The starting design is a 64-residue minibinder that lies against a GGDEF domain-containing protein from an unclassified Oleiphilus. Nothing here has been assayed: every structure and every effect on binding is a model's prediction.

Target sequence: MPSSKKLAEQNLEHLAVHDHLTGLGNREYFEGQISKALQLSASDDAEYALMSLDLDQFKIINDTCGHVAGDDLLKQVSLVLLRQTKDKDTLARLGADEFGILTYNKDKRQAI

Starting design: PRLVPVDPEPAPGLPGRLYRLRDELAREVTAAASAATRRSDAPFPRRQGRDAVRLRMSVYRLRN

The two are predicted to dock like this:
């Protein structure tokens, strides 16, 4: 069982790379994963795709339905992303209403 | 590093999974927005013939 100091260090590392509301990676984590993917793509046949997702007019939900409703929507989007992606994919919340997905496909551009 | 935009329609060399994800996210986000507004006493946001919340998605191939 980890010590109290080790648990505190693990919590600080989690906060540094994860979004506190959704538990997804944060922007810094996502950018690091892009850099790793670029290095790997130079050395193998893998294909990566970067997806940027924005919730258009998300502010209207916060302004009209309250921040609890907005937070719930962000959590639901994150759950959809988790259900629809694979373990090797990178998921992140990049901003208030923005998400990122970095996908990996080692096969020669075949669909899964 | 270069980012190459991908058409919204299926194209060779990109997994069909991305297009299925786009379609599922659009459906699920609309449902989640509807549920969130129903739990609130505030009126559902209305626009001139458009939904209150839309998912916008940009897809790029990552190239070295």

The binder's second strand pairs with the target's sheet, its R54, R56, S58, Y60 and L62 making backbone hydrogen bonds to target D56, D54, S52, L50 and Y48. Alongside, the binder's helix lays L18, L25, V29 and A33 against a hydrophobic surface that includes target M51, V80, V77 and L73. Binder R17, E28, R39 and R61 form salt bridges with target D89, R83, D72 and E47. Each variant adds mutations to the best design so far, the incumbent, and is compared with it.

With G13A/P15S in place, the binder plausibly binds the target about as well as before. Binder G13 only grazes target E47, and alanine makes no lasting contact. Serine gives up the packing of binder P15 on target N105, so that contact seems dispensable. The starting design remains the incumbent.

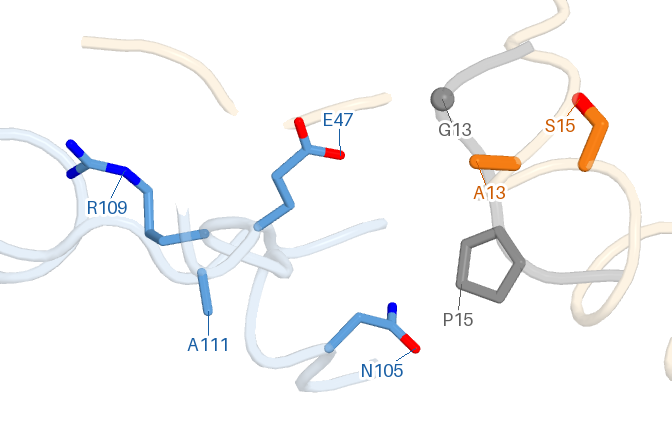
G13A/P15S near target E47 and N105, with old side chains in gray, new ones in orange and target residues in blue. The close-ups each come from a single predicted structure, whose polar contacts are dashed; the text counts only contacts that most of the models share.

Introducing P10E/P12D is predicted to raise binding. Neither loop position touches the target steadily, before or after. Nearby, binder L14, P15 and L18 gain packing on target E47, A49 and L50, while binder L25 loses target V80. Replacing rigid prolines with acidic residues may let the start of the helix settle differently, though the contacts do not establish a cause. Both mutations carry forward in the new incumbent.

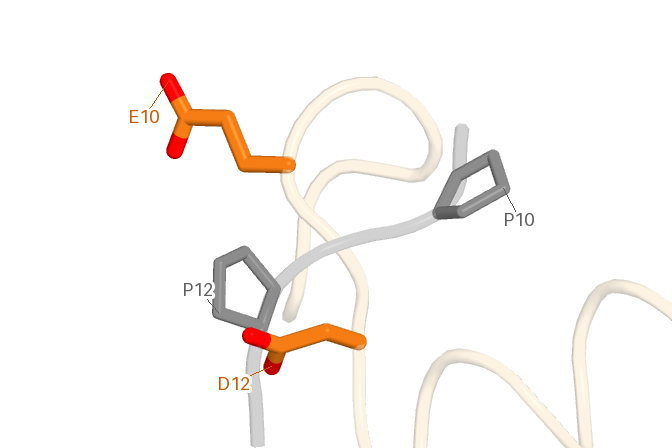
P10E/P12D, with the old binder laid onto the new pose and no target residue close enough to draw.

With P15L/R61L, the modelled binder holds the target less firmly. Leucine at 15 loses the proline's packing on target A49, and binder L18 also comes away from target A49 and L50. On the strand, leucine at 61 packs on target E47 but cannot keep the arginine's salt bridge. Either change could be responsible, and the variant is dropped.

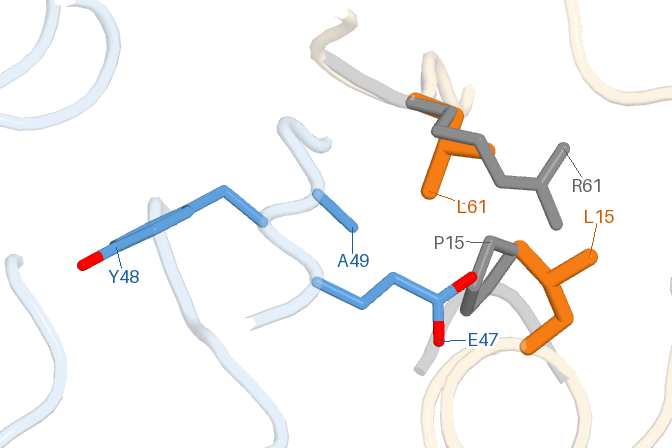
R61L and P15L, shown with target E47, Y48 and A49.

With P15L/A32G in place, predicted binding is far worse. No reliable pose emerges, so there are no new contacts to read. In the incumbent, these helix positions rest on target A49 and Q76. Proline often suits a helix's first turn, and glycine makes a helix more flexible, but their effects cannot be separated here. Neither mutation is kept.

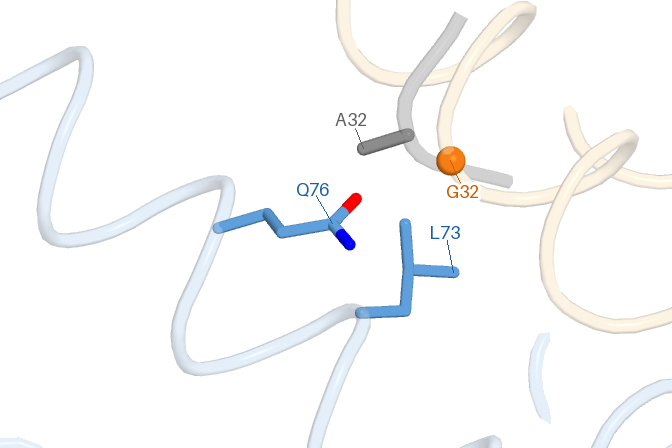
A32G beside target L73 and Q76.

Introducing M57L/S58L is expected to lower binding. Binder M57 packs on target M51 and L53, whereas leucine only brushes target M51 and S52. Position 58 keeps its backbone hydrogen bond to target S52, and binder L14 moves to different partners. Methionine's longer, flexible chain may fit this surface better than a branched one, although S58L could contribute. The incumbent stands.

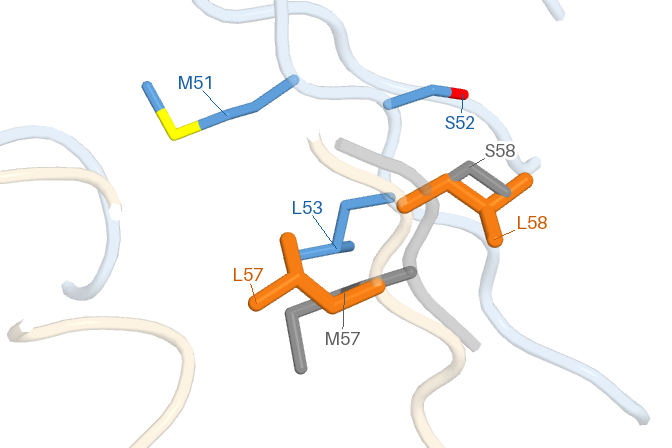
M57L/S58L with target M51, S52 and L53.

With P1L/V29W, the binder is predicted to hold the target far less firmly, and it has no dependable pose. Binder P1 has no lasting contact in the incumbent, while V29 sits on target V77 in the middle of the helix interface. A tryptophan too large for that space is the likelier explanation, and the pair is discarded.

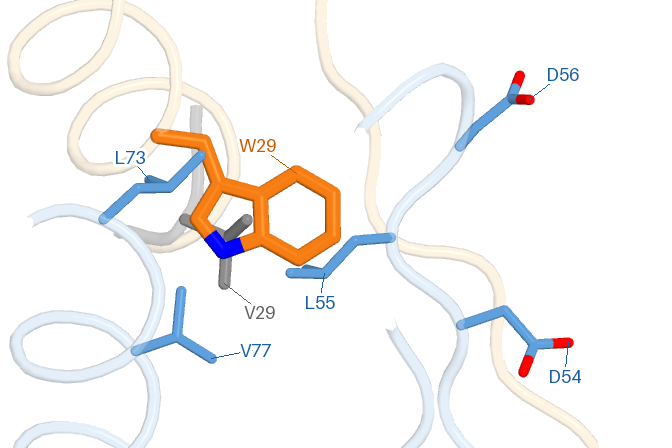
V29W among target D54, L55, D56, L73 and V77.

With A36W/R61I in place, the binder plausibly binds far worse. Alanine at 36 just reaches target A69, and tryptophan spreads over target I61, C65 and A69. However, isoleucine at 61 gives up the salt bridge to target E47 with little packing in return, and binder L14, P15 and A32 lose contacts. Added packing at one spot may come at the expense of the whole helix's fit. The incumbent is unchanged.

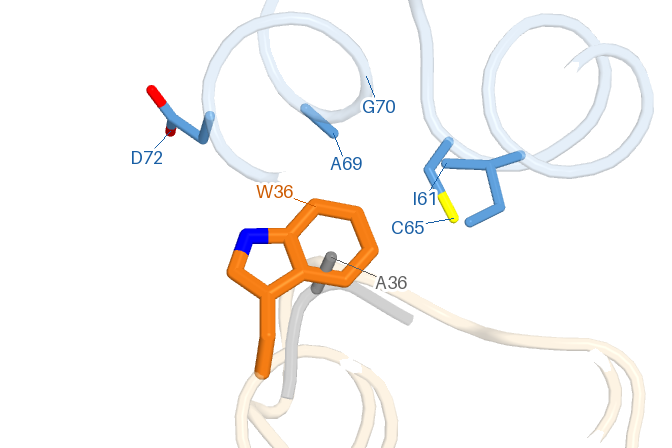
A36W with target I61, C65, A69 and D72.

Introducing P15L/R56N lowers predicted binding. Leucine at 15 hardly reaches target A49, and binder L18 loses target M51. Asparagine at 56 preserves the strand pairing and adds a hydrogen bond to target D54, but loses the arginine's packing on target D56. It also removes a positive charge beside these two aspartates. Suspicion falls on the recurring P15L, without clearing R56N, and neither is retained.

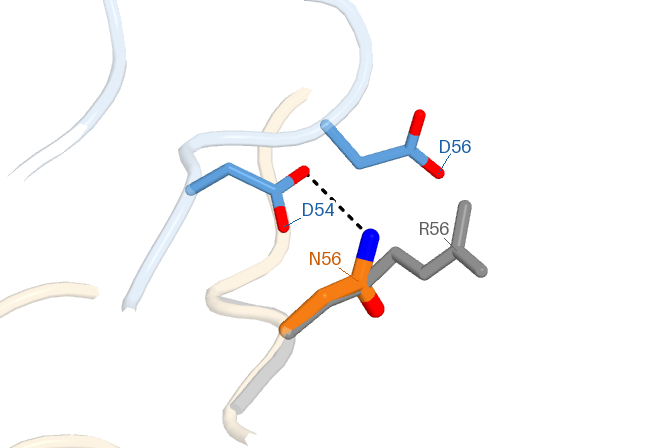
R56N beside target D54 and D56.

With E24Y/R63K, the modelled binder holds the target about as firmly. Tyrosine packs on target Q84, which the glutamate only skims, but binder E28 loses its salt bridge to target R83 and its hydrogen bond to Q84. Gain and loss may cancel. Lysine at 63, like arginine, makes only glancing contact with target L38. The incumbent stays.

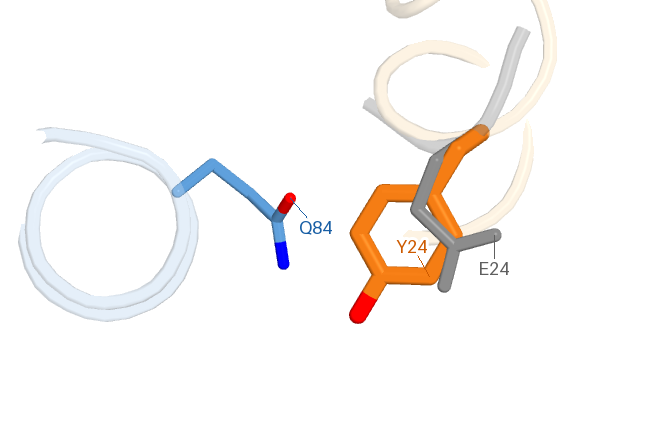
E24Y beside target Q84.

With R2P/P45Y in place, the binder plausibly binds much the same. Proline at 2 packs on target L38, which arginine scarcely meets. In the loop after the helix, tyrosine at 45 exchanges target I60 for T64, and binder F44 loses target C65. These peripheral contacts appear interchangeable, and the variant is not adopted.

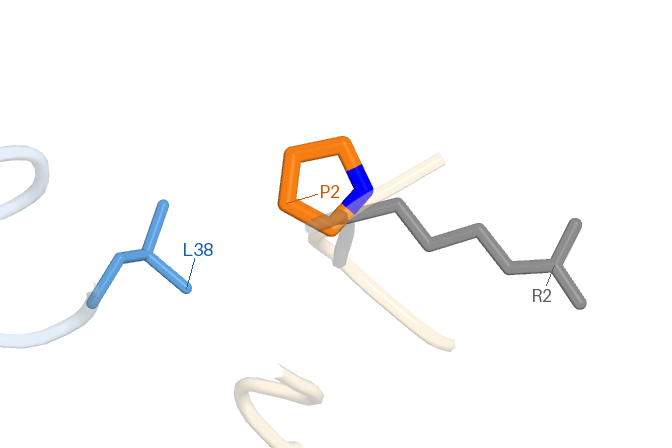
R2P beside target L38.

Introducing R39K/V59Q is predicted to weaken binding. Lysine does not maintain the salt bridge between binder R39 and target D72, perhaps because it is shorter and offers fewer hydrogen bonds. Glutamine at 59 still packs on target M51, but puts a polar amide against a hydrophobic side chain. Both are credible costs, and both mutations are left behind.

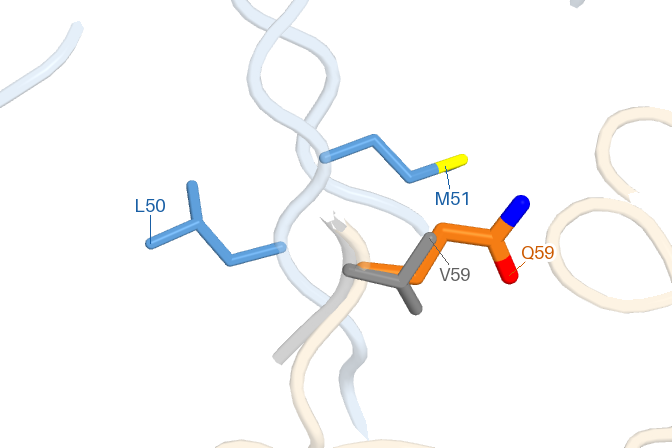
V59Q with target L50 and M51.

With A32G/R61L, the binder is predicted to hold the target far more firmly. Glycine nearly gives up contact with target Q76, and leucine trades the salt bridge to target E47 for packing. The pose shifts: binder P15 gains target M51 and T103, and binder L18 gains target Q84, while binder L3 and L14 lose contacts. Trimming these side chains may let the helix seat better, but neither can take the credit alone. Each has already appeared in a weaker variant with P15L, which further implicates that mutation. This becomes the incumbent, retaining P10E/P12D.

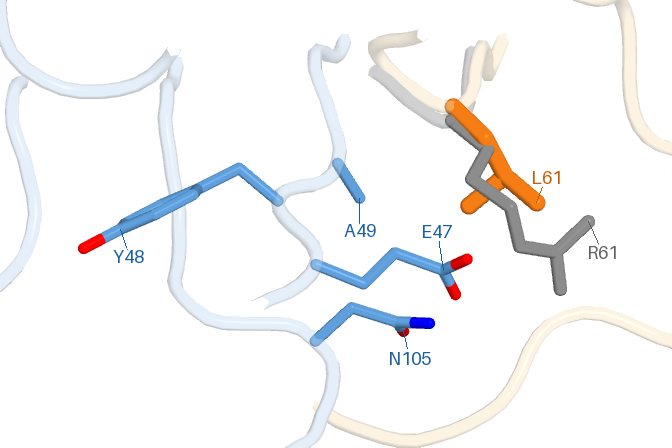
R61L with target E47, Y48, A49 and N105.

With P15L/P45L in place, predicted binding is far worse, and no trustworthy pose is found. In the incumbent, binder P15 packs on target M51 and T103, and binder P45 on target C65. Leucine may be too bulky at 15, though the loop mutation could also matter. The pair is rejected.

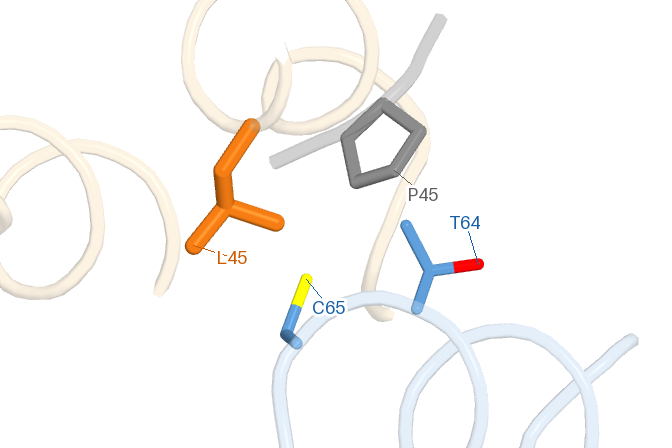
P45L near target T64 and C65, with the variant laid onto the earlier design's pose.

Introducing S40A/P45L is expected to leave binding about intact. Position 40 has no stable contact as either residue. Leucine at 45 lets go of target C65, and binder F44 loses target A69 and L73, so this loop's packing seems negotiable. Tolerance of P45L here points to P15L as the problem in the preceding variant. The incumbent holds.

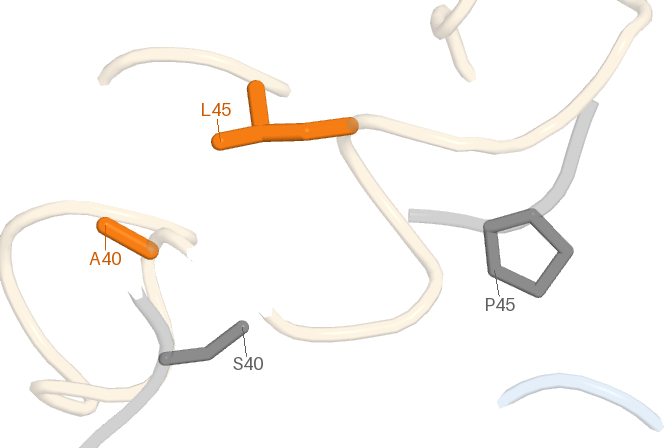
P45L and S40A, with the old binder laid onto the new pose and no target residue near enough to draw.

With S40A/R50S, the modelled binder holds the target far less firmly. Alanine at 40 now packs on target C65, while position 50 makes no steady contact either way. The pose shifts, and binder P15 and L18 lose the contacts that came with A32G/R61L. Since S40A is tolerated alongside P45L, R50S is the stronger suspect. The arginine may support the binder's own loop, but its target contacts offer no explanation. Neither mutation is kept.

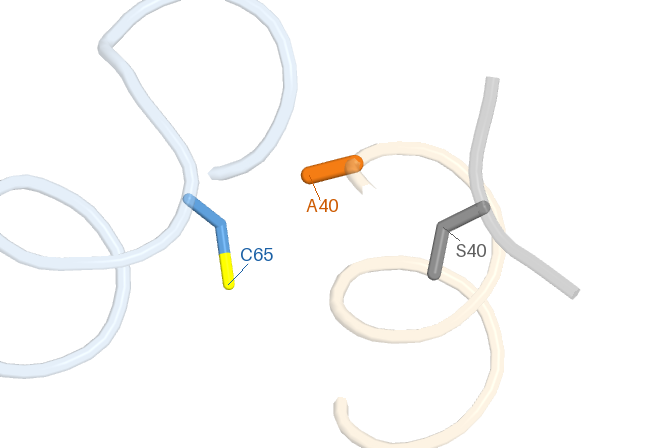
S40A beside target C65.

With L3Y/N64Q in place, the binder plausibly binds about equally well. Tyrosine on the first strand packs on target L50, which leucine only grazes. Glutamine at the C terminus stays in marginal contact with target L38. Extra packing at this edge seems to buy little, and the incumbent remains.

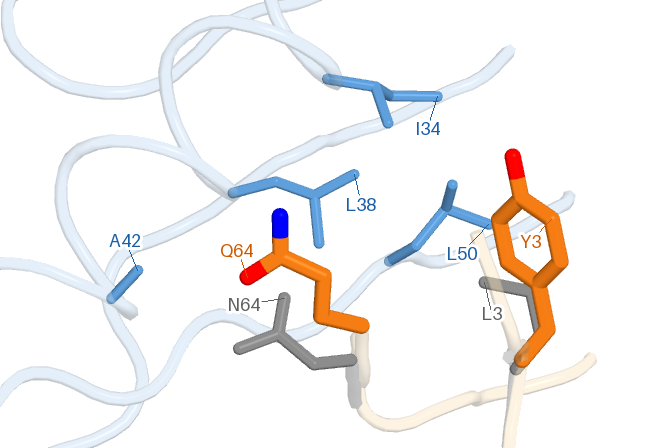
L3Y/N64Q with target I34, L38, A42 and L50.

Introducing P15L/R50S is predicted to lower binding greatly, leaving no reliable pose. The variant removes the proline that rests on target M51 and T103, along with a loop arginine that has no steady target partner. This fits the earlier results for both mutations without apportioning the loss, and the variant is dropped.

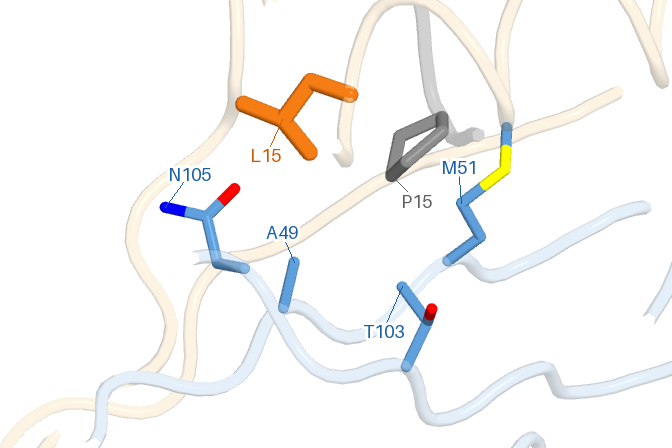
P15L near target A49, M51, T103 and N105, with the variant laid onto the earlier design's pose.

With L61M/N64L, the binder is modelled to hold the target about as firmly. Methionine keeps the packing on target E47 and extends to target A49 and N105. Leucine at 64 packs on target A42, which asparagine only brushes. The broader hydrophobic contact brings no clear advantage, so the incumbent is retained.

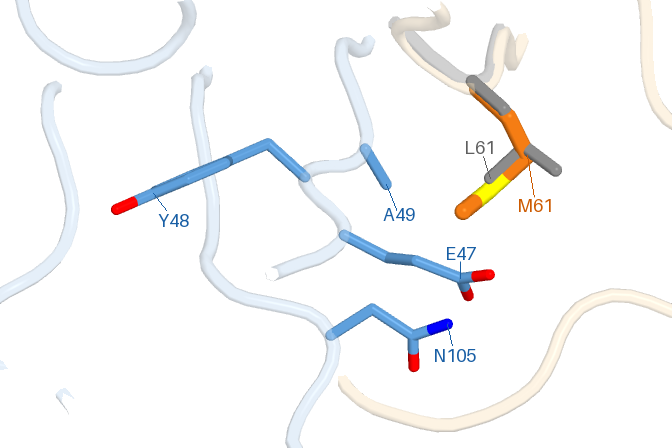
L61M with target E47, Y48, A49 and N105.

The best design overall is P10E/P12D/A32G/R61L. It is predicted to bind far better than the starting design, with a confidently modelled interface.

Final design: PRLVPVDPEEADGLPGRLYRLRDELAREVTAGASAATRRSDAPFPRRQGRDAVRLRMSVYLLRN

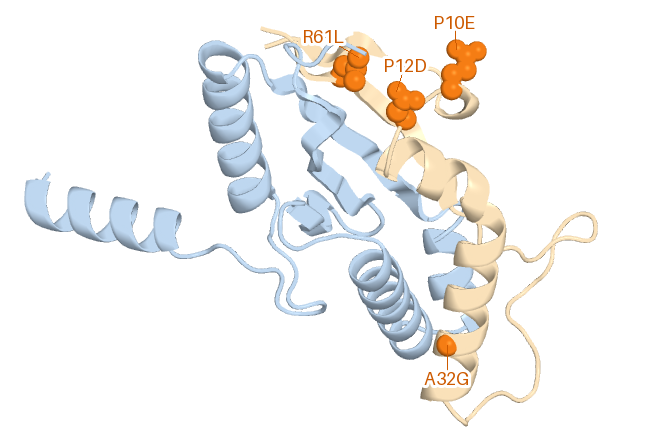
The whole final complex, with the target in pale blue, the binder in pale orange and side chains that differ from the start as orange spheres.

For this target, the predictions favor a strand paired along target Y48 to D56, with a helix covering the neighboring hydrophobic surface. On the binder's strand, they favor methionine at 57 and valine at 59 against target M51, and leucine at 62 against target I34, L38 and Y48. Binder R56 complements target D54 and D56. Leucine or methionine suits position 61, and in the final design binder R63 supplies the salt bridge to target E47.

On the binder's helix, the favored side chains are compact or aliphatic: P15 on target M51 and T103, L18 on target M51 and Q84, L25 on target V80 and Q84, and V29 among target L73, Q76, V77 and V80. Positions 32, 33 and 36 stay small, with glycine at 32 favored in combination with L61, and binder E28 pairs with target R83. Away from the interface, the predictions favor E10 and D12 together, and keeping R50.

The clearest thing to avoid is leucine at 15, which accompanies weaker predicted binding with every partner tried. The predictions also caution against tryptophan at 29 or 36, leucine at 57, glutamine at 59 and serine at 50, although none is tested alone. Extra packing at the binder's termini makes little predicted difference, and the seating of the helix appears to matter more.